Target, a polyketide cyclase / dehydrase and lipid transport protein from Ferrimonas (possibly a single domain of it): MKLAMTHLYSCTTAELFRFFSEPDLITQKYSDIDCDNVRVTALTPDDGGLKLSTKREVESNVPAVLKRLLGARNVAKQAEEWRFDGDHYRCQMTVELVGVPIKITGTQHFAPTDSGCANYVELQLKSALPFIGNKLTRFVCDEIERMANSERDYLQQQQLTRETA

Starting design, an 83-residue helical minibinder: SSNDAANELGRHIHIAVKLMKKIRQGKMTPREREMAIKAFEELIDALEKHLEKAEEEEDEEEVEDVRRGLRFYRRILRKLRAQ

The site had two parts. One was a helical stretch of the target from Ala64 to Leu69. The other was a hydrophobic loop carrying Leu129, Pro130 and Phe131, which ran into a helix bearing Ile132, Asn134, Lys135 and Arg138. The binder's first helix spanned both parts, its second reached target Phe131, and its third lay along the loop and the basic residues beyond. All structures and binding outcomes here were computed, and none was measured at the bench.

## Round 1: position 72

The first mutation was phenylalanine 72 to methionine, replacing a helix 3 ring that rested on target Pro130. The variant was predicted to bind worse, and the starting design remained the incumbent. No reliable placement emerged, so the reason is conjecture: a flexible chain may cover proline less well than a flat ring.

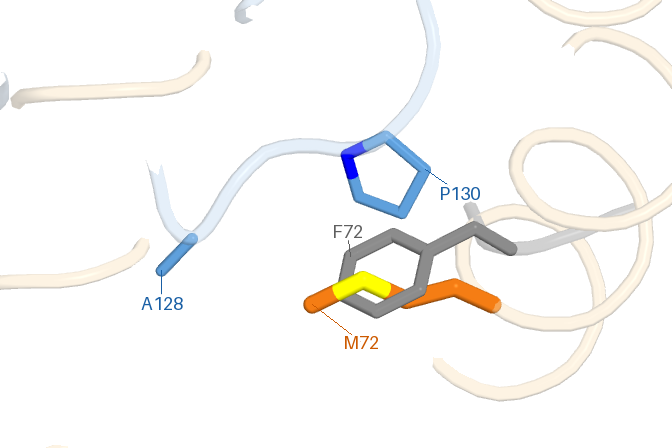
Phenylalanine 72 to methionine near target Ala128 and Pro130, with the old side chain gray, the new one orange and target residues blue. Only one of the repeated predictions is pictured each time, with dashes for its possible hydrogen bonds; the discussion ignores those that don't recur across predictions.

## Round 2: positions 6, 7 and 17

Helix 1 took alanine 6 to valine, asparagine 7 to phenylalanine and valine 17 to phenylalanine. The first two had grazed the region around target Ala64, while Val17 touched target Leu129. The calculation was essentially indifferent, and the set was not kept. The binder sat differently, with Val6 on target Arg138 and Phe7 against target Phe139, Asp142 and Glu143, so the tie said little about the original interface.

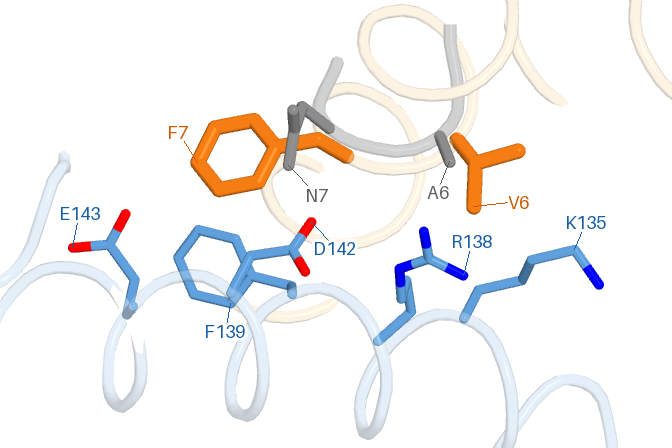
Asparagine 7 to phenylalanine and alanine 6 to valine near target Arg138 and Phe139, with the old binder overlaid on the new pose.

## Round 3: positions 13, 72 and 73

Isoleucine 13 to leucine came with phenylalanine 72 to leucine and tyrosine 73 to phenylalanine. Ile13 had touched target Phe131 and Ile132, and both aromatics had engaged target Pro130. The calculation disfavored the trio. It gave no trustworthy pose, and no single mutation could be blamed.

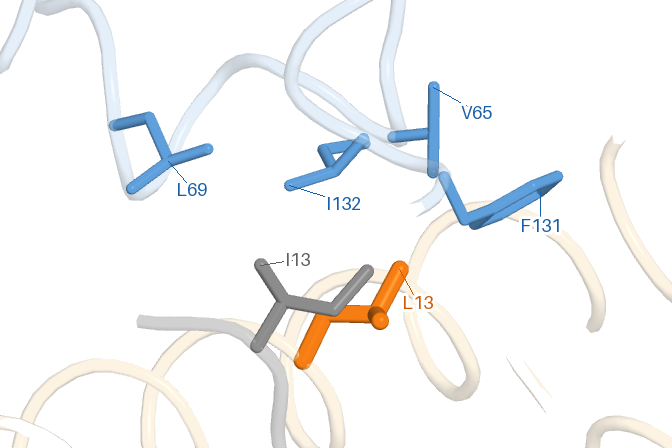
Isoleucine 13 to leucine among target Val65, Leu69, Phe131 and Ile132.

## Round 4: positions 6, 43 and 61

Each helix took one mutation: alanine 6 to glutamate, leucine 43 to phenylalanine and glutamate 61 to arginine. Ala6 had brushed target Ala64 and Val65, Leu43 had no consistent partner, and Glu61 formed a salt bridge with target Arg138. This design was predicted to bind far better and became the incumbent.

Phe43 now reached target Ile132, as did binder Val17, which left target Leu129. Glu6 stayed marginal, and Arg61 gave up the bridge. Better burial of target Ile132 seems the likeliest explanation, although the mutations were never separated.

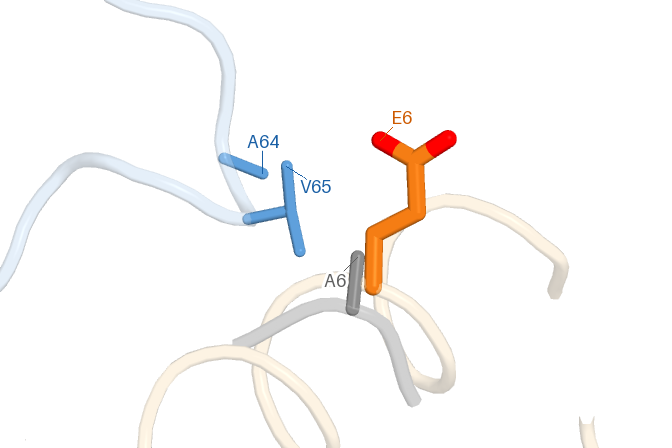
Alanine 6 to glutamate beside target Ala64 and Val65.

## Round 5: positions 7, 9 and 11

Next came asparagine 7 to phenylalanine, leucine 9 to tyrosine and arginine 11 to glutamine. On the target, Asn7 had skimmed Ala64, Leu9 had spanned Val65 and Phe131, and Arg11 had leaned on Arg68. The combination was strongly disfavored by the calculation. The binder relocated, putting Phe7 and Gln11 on target Phe139 and Tyr9 on target Lys135. Both variants carrying Phe7 thus moved toward target Phe139, suggesting that this ring encouraged a competing pose.

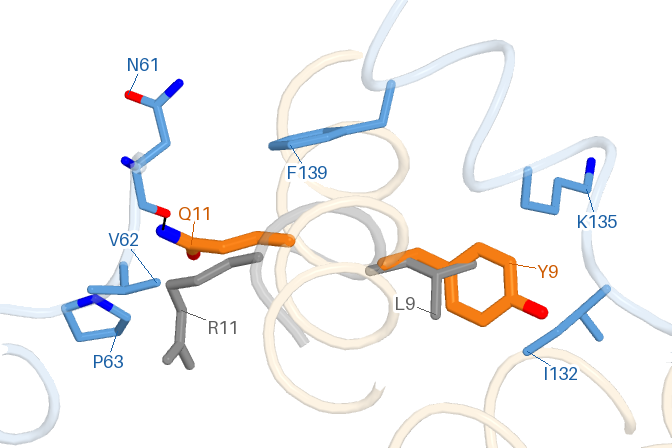
Arginine 11 to glutamine and leucine 9 to tyrosine near target Asn61, Lys135 and Phe139, with the old binder overlaid on the new pose.

## Round 6: position 73

Tyrosine 73 to phenylalanine, now alone, removed the hydroxyl from a residue that hydrogen-bonded to the backbone of target Pro130. It was predicted to be very harmful. The ring moved onto target Ile132, with which binder Phe43 lost contact. The hydrogen bond had probably held this part of helix 3 in register with the loop.

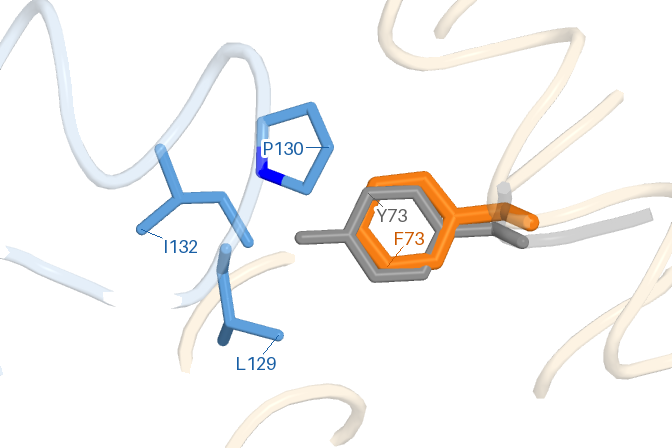
Tyrosine 73 to phenylalanine near target Leu129, Pro130 and Ile132.

## Round 7: position 72

Phenylalanine 72 to valine shortened the other side chain lying on target Pro130. Predicted binding was far worse. Valine still touched the proline, but binder Val17 lost target Ile132. With methionine also disfavored here, the broad aromatic face seemed to matter more than hydrophobic contact alone.

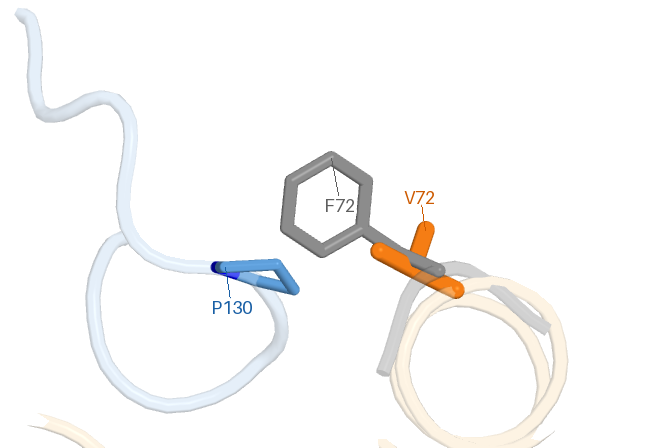
Phenylalanine 72 to valine against target Pro130.

## Round 8: position 13

Isoleucine 13 to methionine altered a helix 1 residue sitting against target Leu69 and Ile132. The calculation favored it, and it was carried forward. Met13 kept those partners and added target Val65 and Phe131, while binder Glu6, Val17 and Arg61 gained target Val65, Leu129 and Arg138, respectively. The longer, unbranched chain presumably fitted better between the two halves of the site.

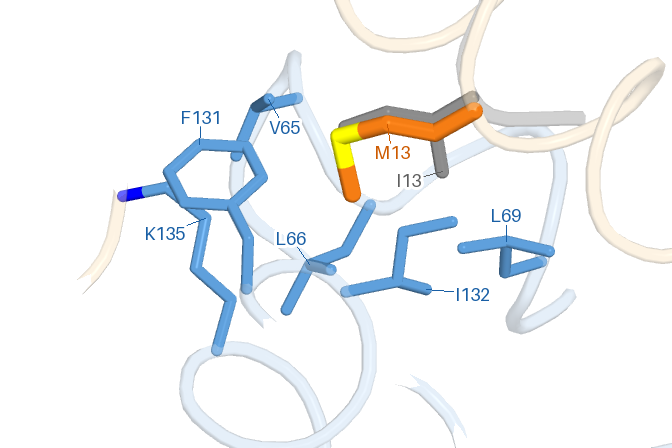
Isoleucine 13 to methionine amid target Val65, Leu69, Phe131 and Ile132.

## Round 9: position 10

Glycine 10 to leucine added a side chain where helix 1 passed lightly over target Val65 and Arg68. The variant was predicted to bind far worse. Leu10 reached target Val65 and Leu66, but binder Glu6 and Leu9 lost target Val65, and binder Arg11 lost target Arg68. The added bulk probably wedged the helix away.

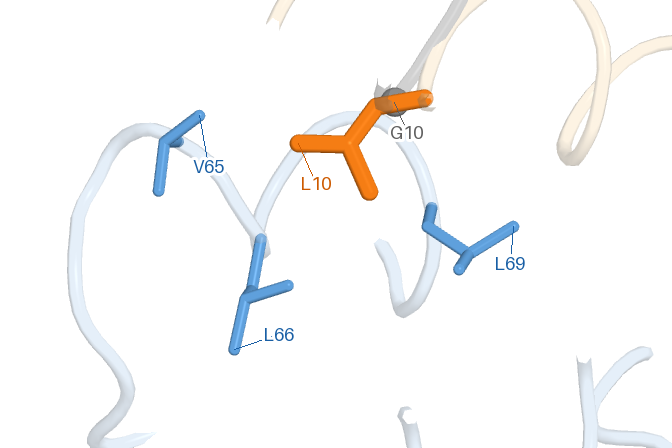
Glycine 10 to leucine beside target Val65, Leu66 and Leu69.

## Round 10: positions 3, 6 and 62

This round combined asparagine 3 to glutamate, glutamate 6 to aspartate and glutamate 62 to tryptophan. Asn3 had grazed target Ala64, Glu6 had touched target Val65, and Glu62 had paired with target Lys135. The calculation strongly disfavored the set. Trp62 lay against target Ile132 and Lys135 but could not replace the salt bridge, and the pose slid, taking binder Leu9 off target Phe131. Trading charge for bulk may have contributed.

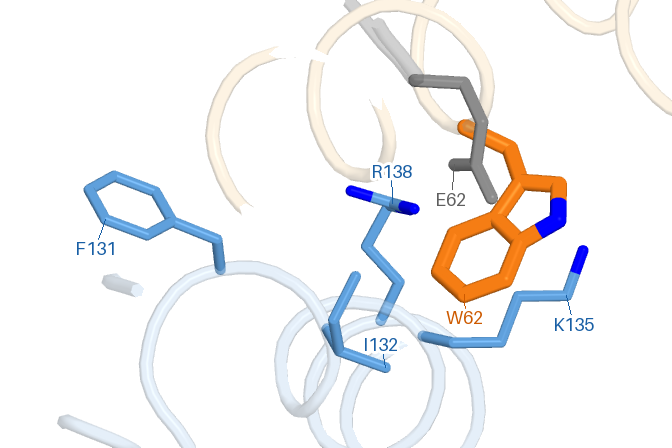
Glutamate 62 to tryptophan near target Ile132 and Lys135.

## Round 11: positions 7, 24 and 62

Asparagine 7 to tyrosine and arginine 24 to glutamine changed residues at the fringes of the site, while glutamate 62 to phenylalanine replaced the partner of target Lys135. Together they were predicted to be very harmful. No dependable pose was available to explain this, though the acid at position 62 was again missing.

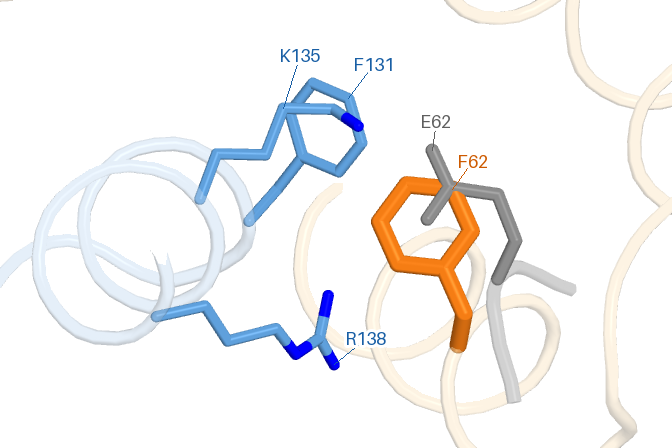
Glutamate 62 to phenylalanine near target Phe131, Lys135 and Arg138, with the variant overlaid on the earlier pose.

## Round 12: positions 7, 11 and 72

The mutations were asparagine 7 to threonine, arginine 11 to tyrosine and phenylalanine 72 to leucine. Asn7 had been peripheral, whereas Arg11 and Phe72 had rested on target Arg68 and Pro130. Predicted binding fell sharply. In a new pose, Tyr11 met target Pro63 and Phe139, and neither Thr7 nor Leu72 held a lasting contact. Disturbing both halves of the interface may have unseated the binder.

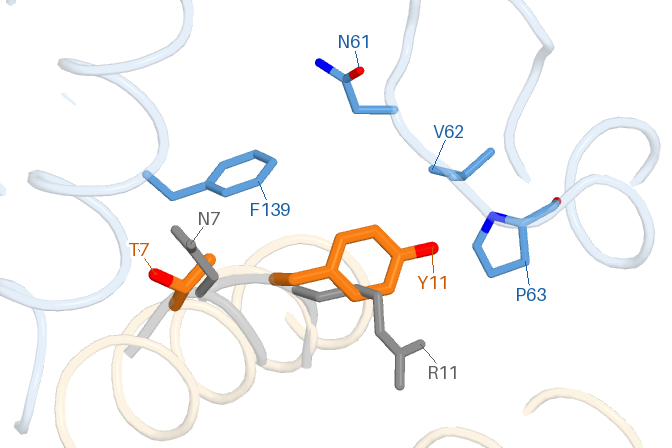
Arginine 11 to tyrosine and asparagine 7 to threonine near target Pro63 and Phe139, with the old binder overlaid on the new pose.

## Round 13: positions 3, 6 and 24

Helix 1 received asparagine 3 to leucine, glutamate 6 to proline and arginine 24 to tyrosine. Glu6 had lain on target Val65, Asn3 had skimmed target Ala64, and Arg24 had brushed target Ala128 and Leu129. The result was heavily disfavored by the calculation. None of the new residues engaged steadily, and the binder shifted, its Leu9 and Arg11 losing their partners. Proline, lacking an amide hydrogen, may have distorted the helix.

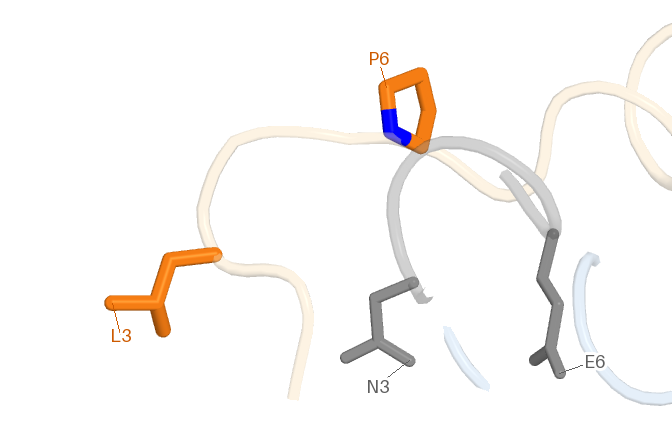
Asparagine 3 to leucine and glutamate 6 to proline, with the old binder overlaid on the new pose.

## Round 14: positions 6, 9 and 65

Glutamate 6 to lysine and leucine 9 to valine changed neighbors of target Val65. Alongside them, aspartate 65 to asparagine neutralized a helix 3 residue that bonded to target Asn134 and Arg138. This design was predicted to bind worse. Asn65 kept the hydrogen bond to target Asn134 but lost the salt bridge, while Lys6 and Val9 largely withdrew from target Val65. Either loss could have been responsible.

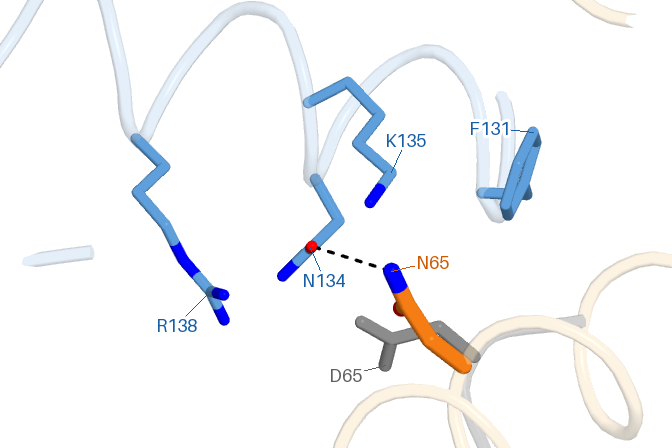
Aspartate 65 to asparagine near target Phe131, Asn134 and Arg138.

## Round 15: positions 7, 14 and 65

Asparagine 7 to leucine came with histidine 14 to glycine and aspartate 65 to glutamate. Asn7 had grazed target Ala64 and Arg68, His14 had rested on target Arg68 and Leu69, and Asp65 had engaged target Asn134 and Arg138. The calculation favored the set, making it the incumbent.

Leu7 settled on target Ala64, and Gly14 made only glancing contact. Glu65 kept the bridge to target Arg138 without the hydrogen bond to target Asn134. Extra hydrophobic contact or reduced crowding along helix 1 may have helped, but no mutation was isolated.

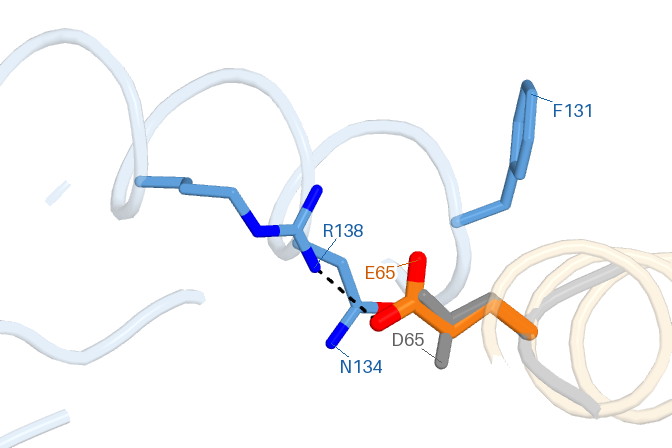
Aspartate 65 to glutamate near target Phe131, Asn134 and Arg138.

## What the predictions favor

The best design came from round 15 and also carried the mutations of rounds 4 and 8. It was predicted to bind far better than the start, with a confidently modelled interface.

Its sequence: SSNDAELELGRHMGIAVKLMKKIRQGKMTPREREMAIKAFEEFIDALEKHLEKAEEEEDEREVEEVRRGLRFYRRILRKLRAQ

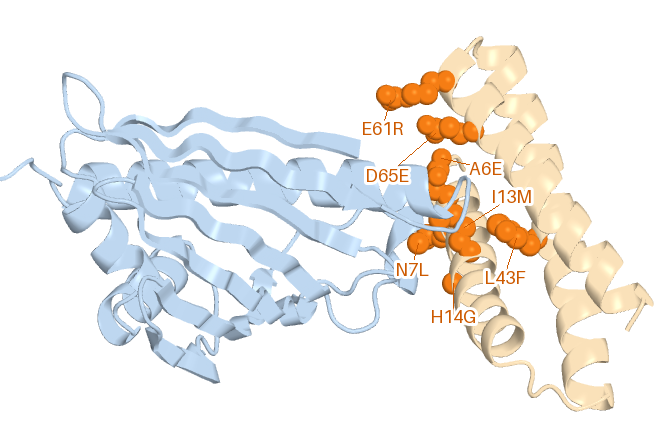
The final complex, with the target pale blue, the binder pale orange and side chains that differ from the start as orange spheres.

The predictions favor a hydrophobic cradle for target Phe131 and Ile132, built from binder Leu9, Met13, Val17, Phe43, Leu47 and Val66, with His50 alongside. Single mutations gave the clearest evidence: a long, flexible methionine at 13, little bulk at 10, an aromatic ring at 72 on target Pro130, and a tyrosine hydroxyl at 73 for that proline's backbone. Grouped mutations suggested, less firmly, acids at 62 and 65 facing target Lys135 and Arg138, phenylalanine at 43, leucine at 7 and 9, and arginine at 11.

The calculations argue against aromatics at 62 and proline in helix 1. They also caution against aromatics at 7 or 11, which accompanied displaced or uncertain poses. A new contact was seldom predicted to pay when it pulled helix 1 away from target Val65 and Arg68.